Mutational analysis of a nanobody designed against a YbbR-like domain-containing protein

The target was a YbbR-like domain-containing protein from Thermocrinis.

Target sequence: MLRKLFLEDLHYKALALIIGFLFWFAVNFGTKSVISIEKELEIRNTEQKYTYKLSRKKVRMKIAFIERLVSTDMIDRVKPFVDVRGLPAGKHTLKVQVSNPYKLLISLEKLAPEEVEVYVVETPQRGE

Starting nanobody (residues numbered sequentially, not by an antibody scheme): QVQLQESGGGLVQAGGSLRLSCAKSGRTSSNNPMGWFRQAPGKEREFVAAIFPSGSITNYADSVKGRFTILRDKGMNTAYLQMNSLEPEDTAVYYCAADVILSTTGSEADFWGQGTQVTVSS

A model of the two together, with the target as the first chain:
Amino acid sequence: MLRKLFLEDLHYKALALIIGFLFWFAVNFGTKSVISIEKELEIRNTEQKYTYKLSRKKVRMKIAFIERLVSTDMIDRVKPFVDVRGLPAGKHTLKVQVSNPYKLLISLEKLAPEEVEVYVVETPQRGE
Amino acid sequence: QVQLQESGGGLVQAGGSLRLSCAKSGRTSSNNPMGWFRQAPGKEREFVAAIFPSGSITNYADSVKGRFTILRDKGMNTAYLQMNSLEPEDTAVYYCAADVILSTTGSEADFWGQGTQVTVSS
Repeated sequence: MLRKLFLEDLHYKALALIIGFLFWFAVNFGTKSVISIEKELEIRNTEQKYTYKLSRKKVRMKIAFIERLVSTDMIDRVKPFVDVRGLPAGKHTLKVQVSNPYKLLISLEKLAPEEVEVYVVETPQRGE
Repeated sequence: QVQLQESGGGLVQAGGSLRLSCAKSGRTSSNNPMGWFRQAPGKEREFVAAIFPSGSITNYADSVKGRFTILRDKGMNTAYLQMNSLEPEDTAVYYCAADVILSTTGSEADFWGQGTQVTVSS
């Protein structure tokens, strides 16, 4: 009899703890910080026979995240790049892409510039 | 739009301590990192420390790590730089900065204070 009433109160007490934790969590982790970072643009999938030159070397990214869930190491791994796979010699306009291994925790709000020009030049070969 | 007022600079003996403060005022559209930079005579301005909007993440230059502590009062838009174990090479004009931009080649900022002189005598 007393044990049965205690077990019913236990479900209510467990629910209250869950609600209390969710409220505490929302208060402490519920806001995002928005910051700007600037990084050098990476050139990915290069070929040794070519030299690549960028019109812009740096890209500014505006990212949003909850500070308590994110470290500087995680922010450092968010990297802008262009993919030059299969591009022939000449001038190309490419979209800036972002490598973000933490898409659940760090969201990209803005990217500037969104496109860059890449100049692909055959690398001079010395005799042999 | 954003105005920064530094205070707390002065003359201190080597091994001493100072606390700088910086009040941010004016219209701000977002909470961005605040920080401190310094410029010694004849040298380029260098990054010292930054603190993120909630105060949970801090970043320090290697030359000051372990000696300097950056703090932020969220309710007052005020950042503090506690400088301990000061050395003569810490002598510089210290600038408060707002909207600090973290960069792989060095940190930058969009808004700057007028600077406060810190002089460390041996």

All structures and outcomes described here were computed, and none was measured in an assay.

The first mutant, N31S+V100L+L102I, ranked about level with the starting design, which remained the reference. Binder position 31 in CDR1 only grazed the target as either asparagine or serine, and position 100 in CDR3 stayed at the margin of target S36. I102 kept the backbone hydrogen bonding that L102 had made with target E38, extended it to target S36 and packed against target I37. Such pairing with a target strand uses main-chain atoms, which may be why it survived an exchange of aliphatic side chains. The added contacts brought no net predicted gain.

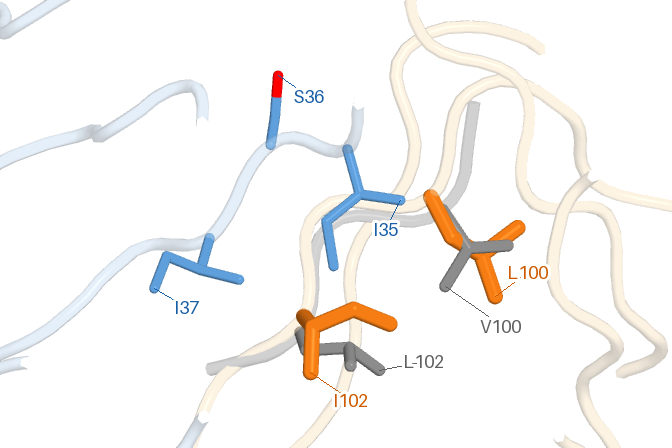
Binder mutations L102I and V100L beside target I35, S36 and I37, with old side chains in gray, new ones in orange and target residues in blue. These views use one predicted model apiece and draw its polar contacts as dashes; some don't hold up in repeat predictions, and the text doesn't count them.

S56D was predicted to be deleterious. In the reference, S56 in CDR2 formed a hydrogen bond through its backbone to target E67, whereas the mutant could not be placed on the target with confidence. Aspartate would bring a negative charge close to that glutamate, so repulsion was a plausible cause.

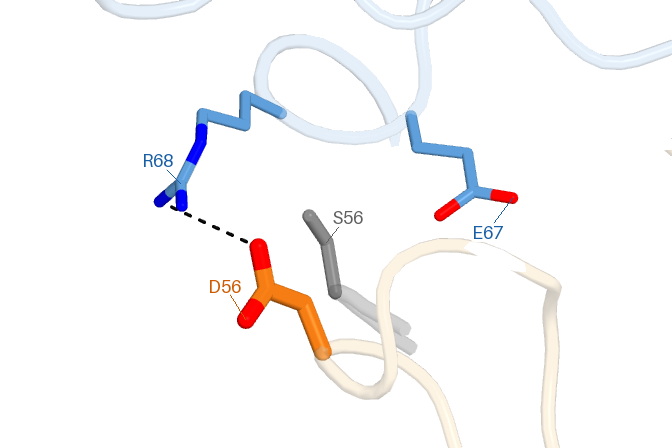
Binder mutation S56D with target E67 and R68.

The modelled interface deteriorated with I57P. The CDR2 isoleucine had packed against target E67, and no reliable complex was obtained with proline. Proline offers less side chain for packing, lacks an amide hydrogen and restricts the backbone, any of which could have disturbed the fit of the loop around the glutamate.

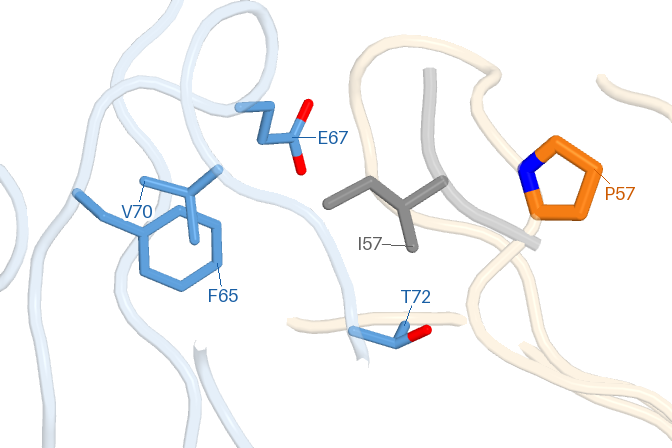
Binder mutation I57P with target F65, E67, V70 and T72.

P33R+V100F+T105S ranked lower than the reference. Before mutation, P33 in CDR1 rested on target I35, while in CDR3 V100 lay at the edge of target S36 and T105 was hydrogen-bonded to target K58. The position of the mutant on the target was uncertain. A long, charged arginine may have been a poor partner for the nonpolar I35, but its effect could not be separated from those of the bulkier F100 and the smaller S105.

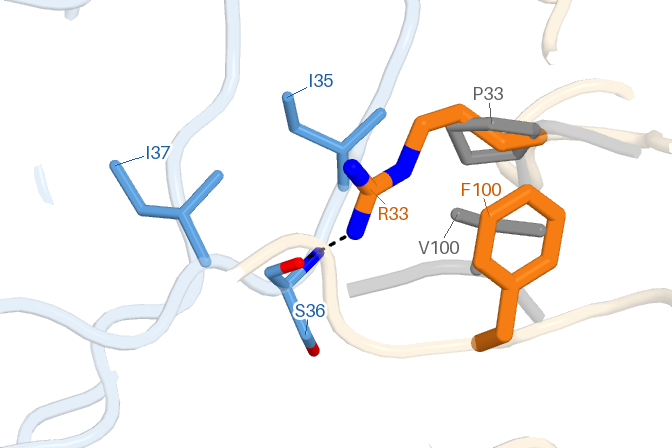
Binder mutations P33R and V100F with target I35, S36 and I37.

For N31R+I57V+L102P, predicted affinity was lower, and no dependable binding mode emerged. N31 had made little contact with target V34, but the other positions were more engaged. Valine shortened the side chain that had packed against target E67, and proline removed the amide hydrogen from a residue whose backbone had paired with target E38. Either change might have weakened the interface, and a contribution from R31 could not be excluded.

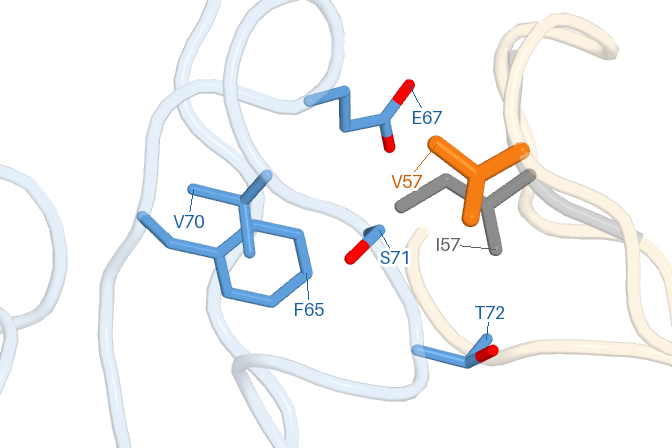
Binder mutation I57V with target F65, E67, V70, S71 and T72.

I101F was expected to hurt binding. I101 in CDR3 had lain across target S36, I37 and R60, and with phenylalanine the model no longer settled on a convincing complex. Both side chains are hydrophobic, so shape was the likelier problem: a rigid ring may not have fitted where the compact, branched isoleucine sat against the target strands.

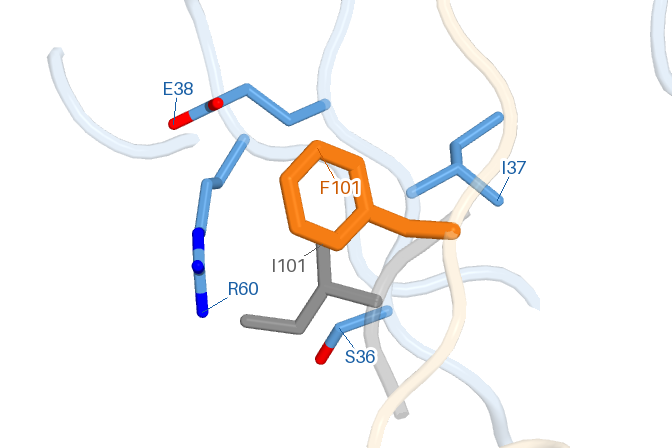
Binder mutation I101F with target S36, I37, E38 and R60.

I57W ranked below the reference. The packing of I57 against target E67 gave way to an uncertain arrangement of the two proteins, possibly because the large indole crowded the site. Together with the proline result, this suggested that CDR2 depended on a side chain of about the size and shape of isoleucine at this position.

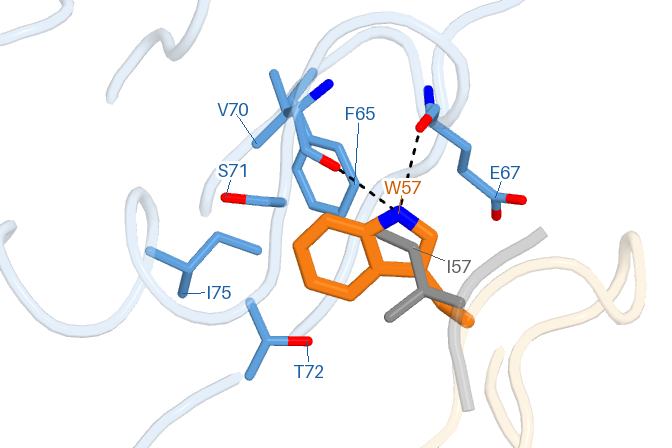
Binder mutation I57W with target F65, E67, V70, S71, T72 and I75.

The combination P33F+S103T+T104I was predicted to be deleterious. P33 had packed against target I35, while S103 and T104 in CDR3 had only skimmed target E38. The mutant yielded no trustworthy complex from which to read new contacts. Phenylalanine may have been too bulky beside I35, or isoleucine poorly suited to the charged surroundings of E38, but neither was tested alone.

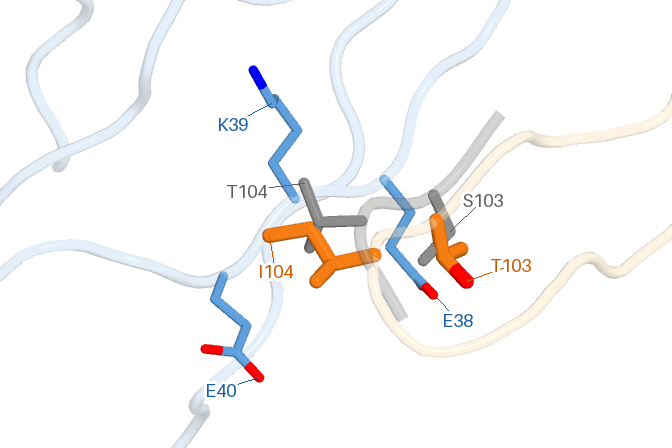
Binder mutations T104I and S103T with target E38, K39 and E40.

N32F was predicted to be neutral and was not retained. The CDR1 asparagine had made only glancing contact with target V34 and I35, and the phenylalanine made no consistent contact at all, although binder P53 gained packing against target I35. Position 32 therefore appeared peripheral enough to accept an aromatic ring without benefiting from it.

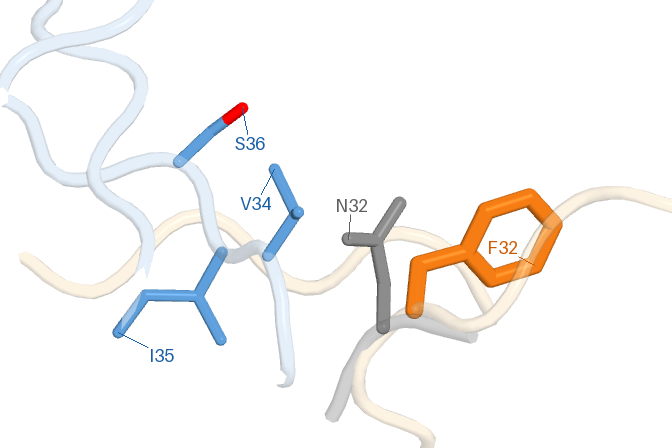
Binder mutation N32F with target V34, I35 and S36.

With S107Y the modelled interface improved, and this mutant became the reference. Neither serine nor tyrosine at this CDR3 position touched the target consistently. Elsewhere, binder S54 gained packing against target E67, binder T105 lost its hydrogen bond to target K58, and binder E108 came near the like-charged target E38. These mixed changes did not explain the gain, which may have arisen indirectly through the conformation of CDR3.

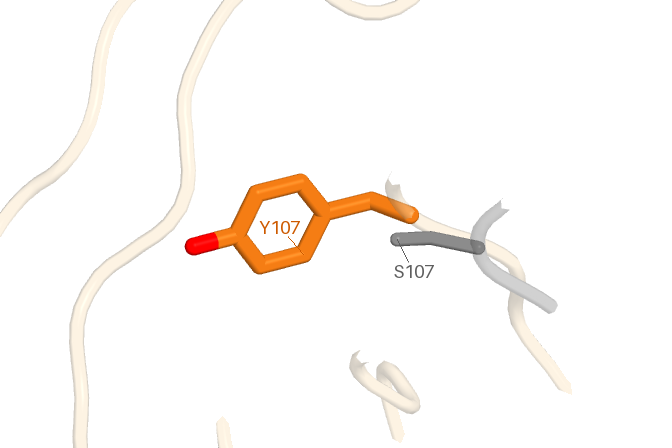
Binder mutation S107Y, with no target residue close enough to be drawn.

On the S107Y background, G55D made predicted affinity far lower. G55 had only lightly touched target E67, yet the aspartate mutant could not be docked with confidence. Glycine permits tight turns that other residues adopt with difficulty, so a side chain here may have distorted CDR2. As suspected for S56D, a carboxylate near E67 could have added repulsion.

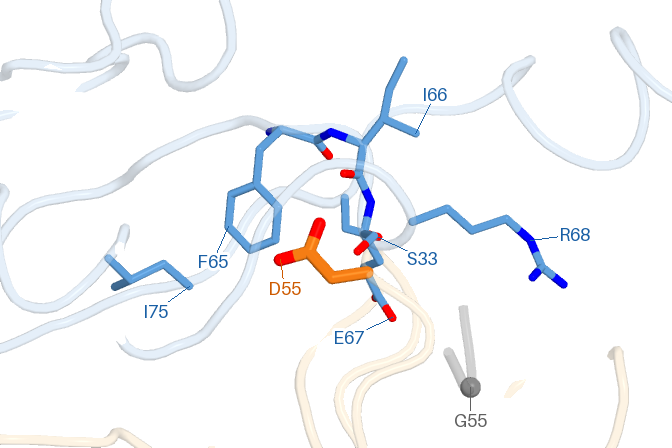
Binder mutation G55D, laid onto the pose of the earlier design, with target S33, F65, I66, E67, R68 and I75.

F52N+P53F+T104Q ranked far below the reference and left the binding mode unresolved. In CDR2, F52 had packed against target I35, F65 and E67, and P53 against target S33 and I35, whereas T104 in CDR3 had merely bordered target E38, K39 and E40. The mutant replaced an aromatic ring on a largely nonpolar patch with a small amide, and a loop-stiffening proline with a bulky ring. The CDR2 mutations were thus the more likely causes, although no mutant isolated either.

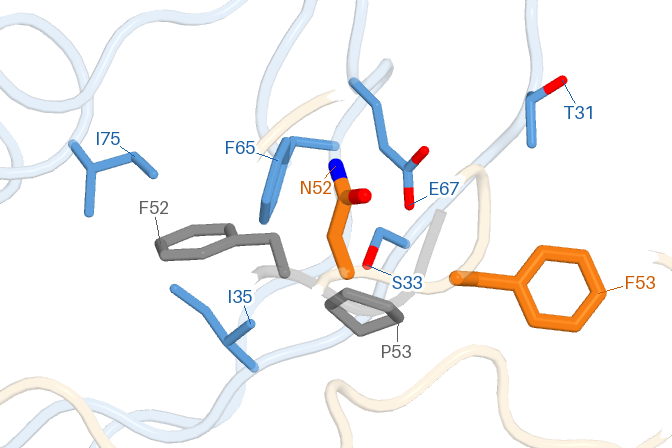
Binder mutations F52N and P53F with target T31, S33, I35, F65, E67 and I75.

L102R was predicted to be beneficial and was carried forward with S107Y in the new reference. Arginine preserved the backbone pairing that leucine had made with target E38, and it also packed against target I37 and T72 and formed a salt bridge with target D76. Its long aliphatic stem and charged tip seemed well matched to a site where a hydrophobic strand residue lay near an acidic helix residue.

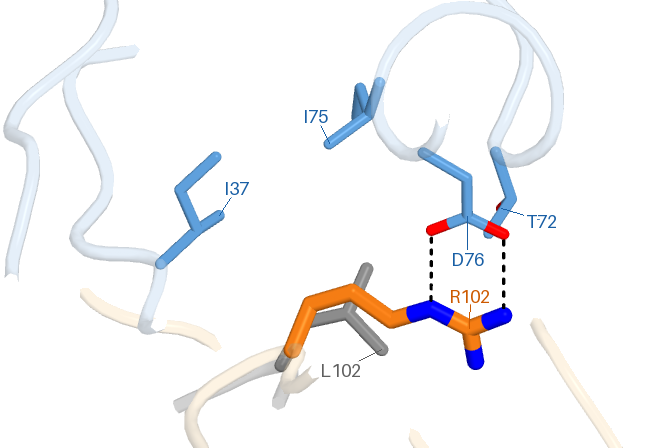
Binder mutation L102R with target I37, T72, I75 and D76.

Predicted affinity was lower for R102Y than for this reference, so arginine was kept. Tyrosine maintained the pairing with target E38 and the packing against target I37 and T72, and added packing against target I75 and D76. However, the salt bridge to D76 became an ordinary hydrogen bond, and binder N59 lost a hydrogen bond to target T72. The comparison suggested that a complementary charge was worth more at this position than broader packing.

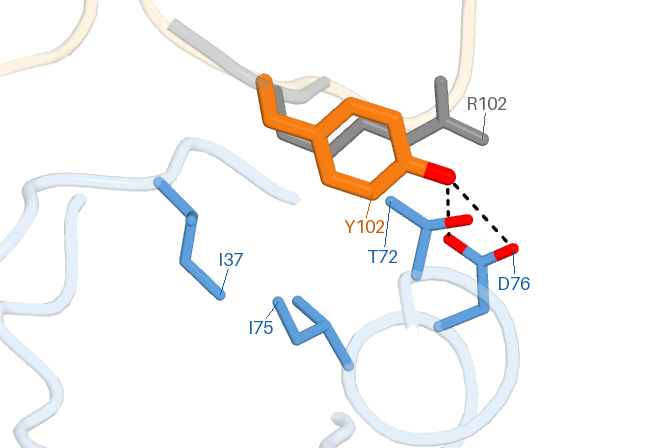
Binder mutation R102Y with target I37, T72, I75 and D76.

The modelled interface deteriorated sharply with G55P. In place of the faint contact between G55 and target E67, there was no credible complex. Because proline is uncharged, repulsion could not account for both substitutions at position 55. A shared explanation was that the CDR2 turn needed the small size or backbone freedom of glycine.

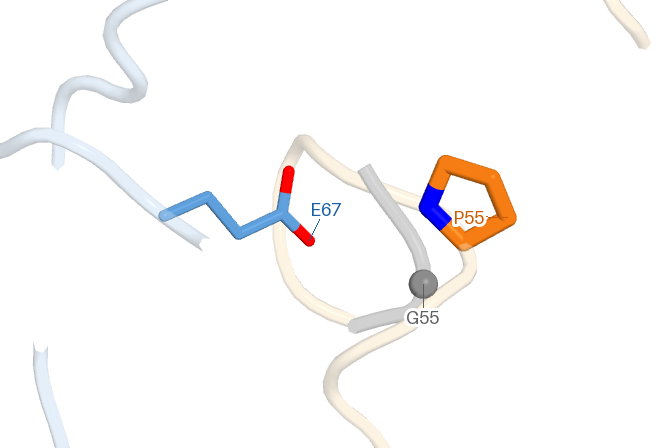
Binder mutation G55P with target E67.

P33I+F52Y+S103K ranked higher and replaced the reference. I33 packed against target I35, as proline had, and Y52 kept the aromatic contact with target I35, F65 and E67, though not with target I75. Where S103 had brushed target E38, K103 lay near target K58, a like-charge pairing that would not ordinarily help. Binder I101 gained packing against target S36, and binder R102 gained backbone hydrogen bonding to the same residue while losing its packing against target T72. Hydrogen bonds from binder N32 to the target S36 backbone and from binder N59 to target T72 were also lost. Closer pairing of CDR3 with the target strand may have outweighed these losses, but the gain could not be assigned to any one mutation.

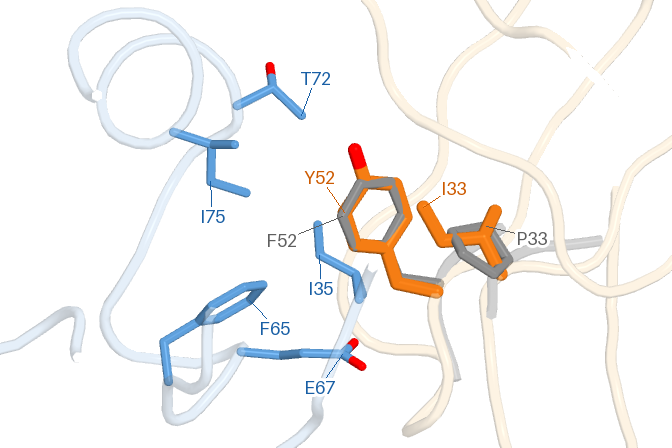
Binder mutations F52Y and P33I with target I35, F65, E67, T72 and I75.

This mutant was the best design overall. It carried P33I+F52Y+L102R+S103K+S107Y, ranked far higher than the starting nanobody and had a confidently predicted interface.

Final nanobody sequence: QVQLQESGGGLVQAGGSLRLSCAKSGRTSSNNIMGWFRQAPGKEREFVAAIYPSGSITNYADSVKGRFTILRDKGMNTAYLQMNSLEPEDTAVYYCAADVIRKTTGYEADFWGQGTQVTVSS

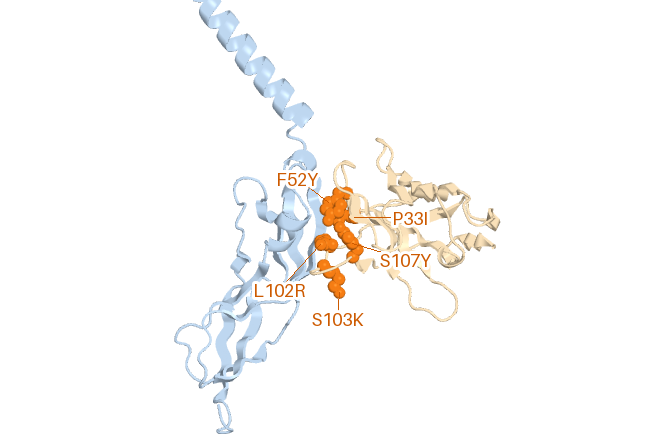
The whole final complex, with the target in pale blue, the binder in pale orange and side chains that differ from the start as orange spheres.

Taken together, the predictions favored a binder that covered the nonpolar patch at target I35 and F65, surrounded target E67 with CDR2, and ran CDR3 along the target strand from S36 to E38. At the patch, the preferred design had an aromatic residue at binder position 52, proline at 53 and a modest nonpolar side chain at 33. Around E67, binder S54, G55, S56 and I57 supplied backbone hydrogen bonds, supported by the S54 hydroxyl and by packing. In CDR3, the predictions favored isoleucine at 101 and a residue at 102 able to pair with the strand backbone, best of all an arginine reaching target D76. Binder D110 formed a further salt bridge with target R60 in the final model, although this was not probed by mutation, and tyrosine was favored at 107 without direct contact.

The predictions argued against replacing binder G55, placing acidic residues in CDR2 beside target E67, using proline or tryptophan at 57, introducing phenylalanine at 101, or trading the charge at 102 for an aromatic ring. Arginine or phenylalanine at 33, asparagine at 52, phenylalanine at 53 and proline at 102 appeared only in lower-ranked combinations, so the case for avoiding them was less direct.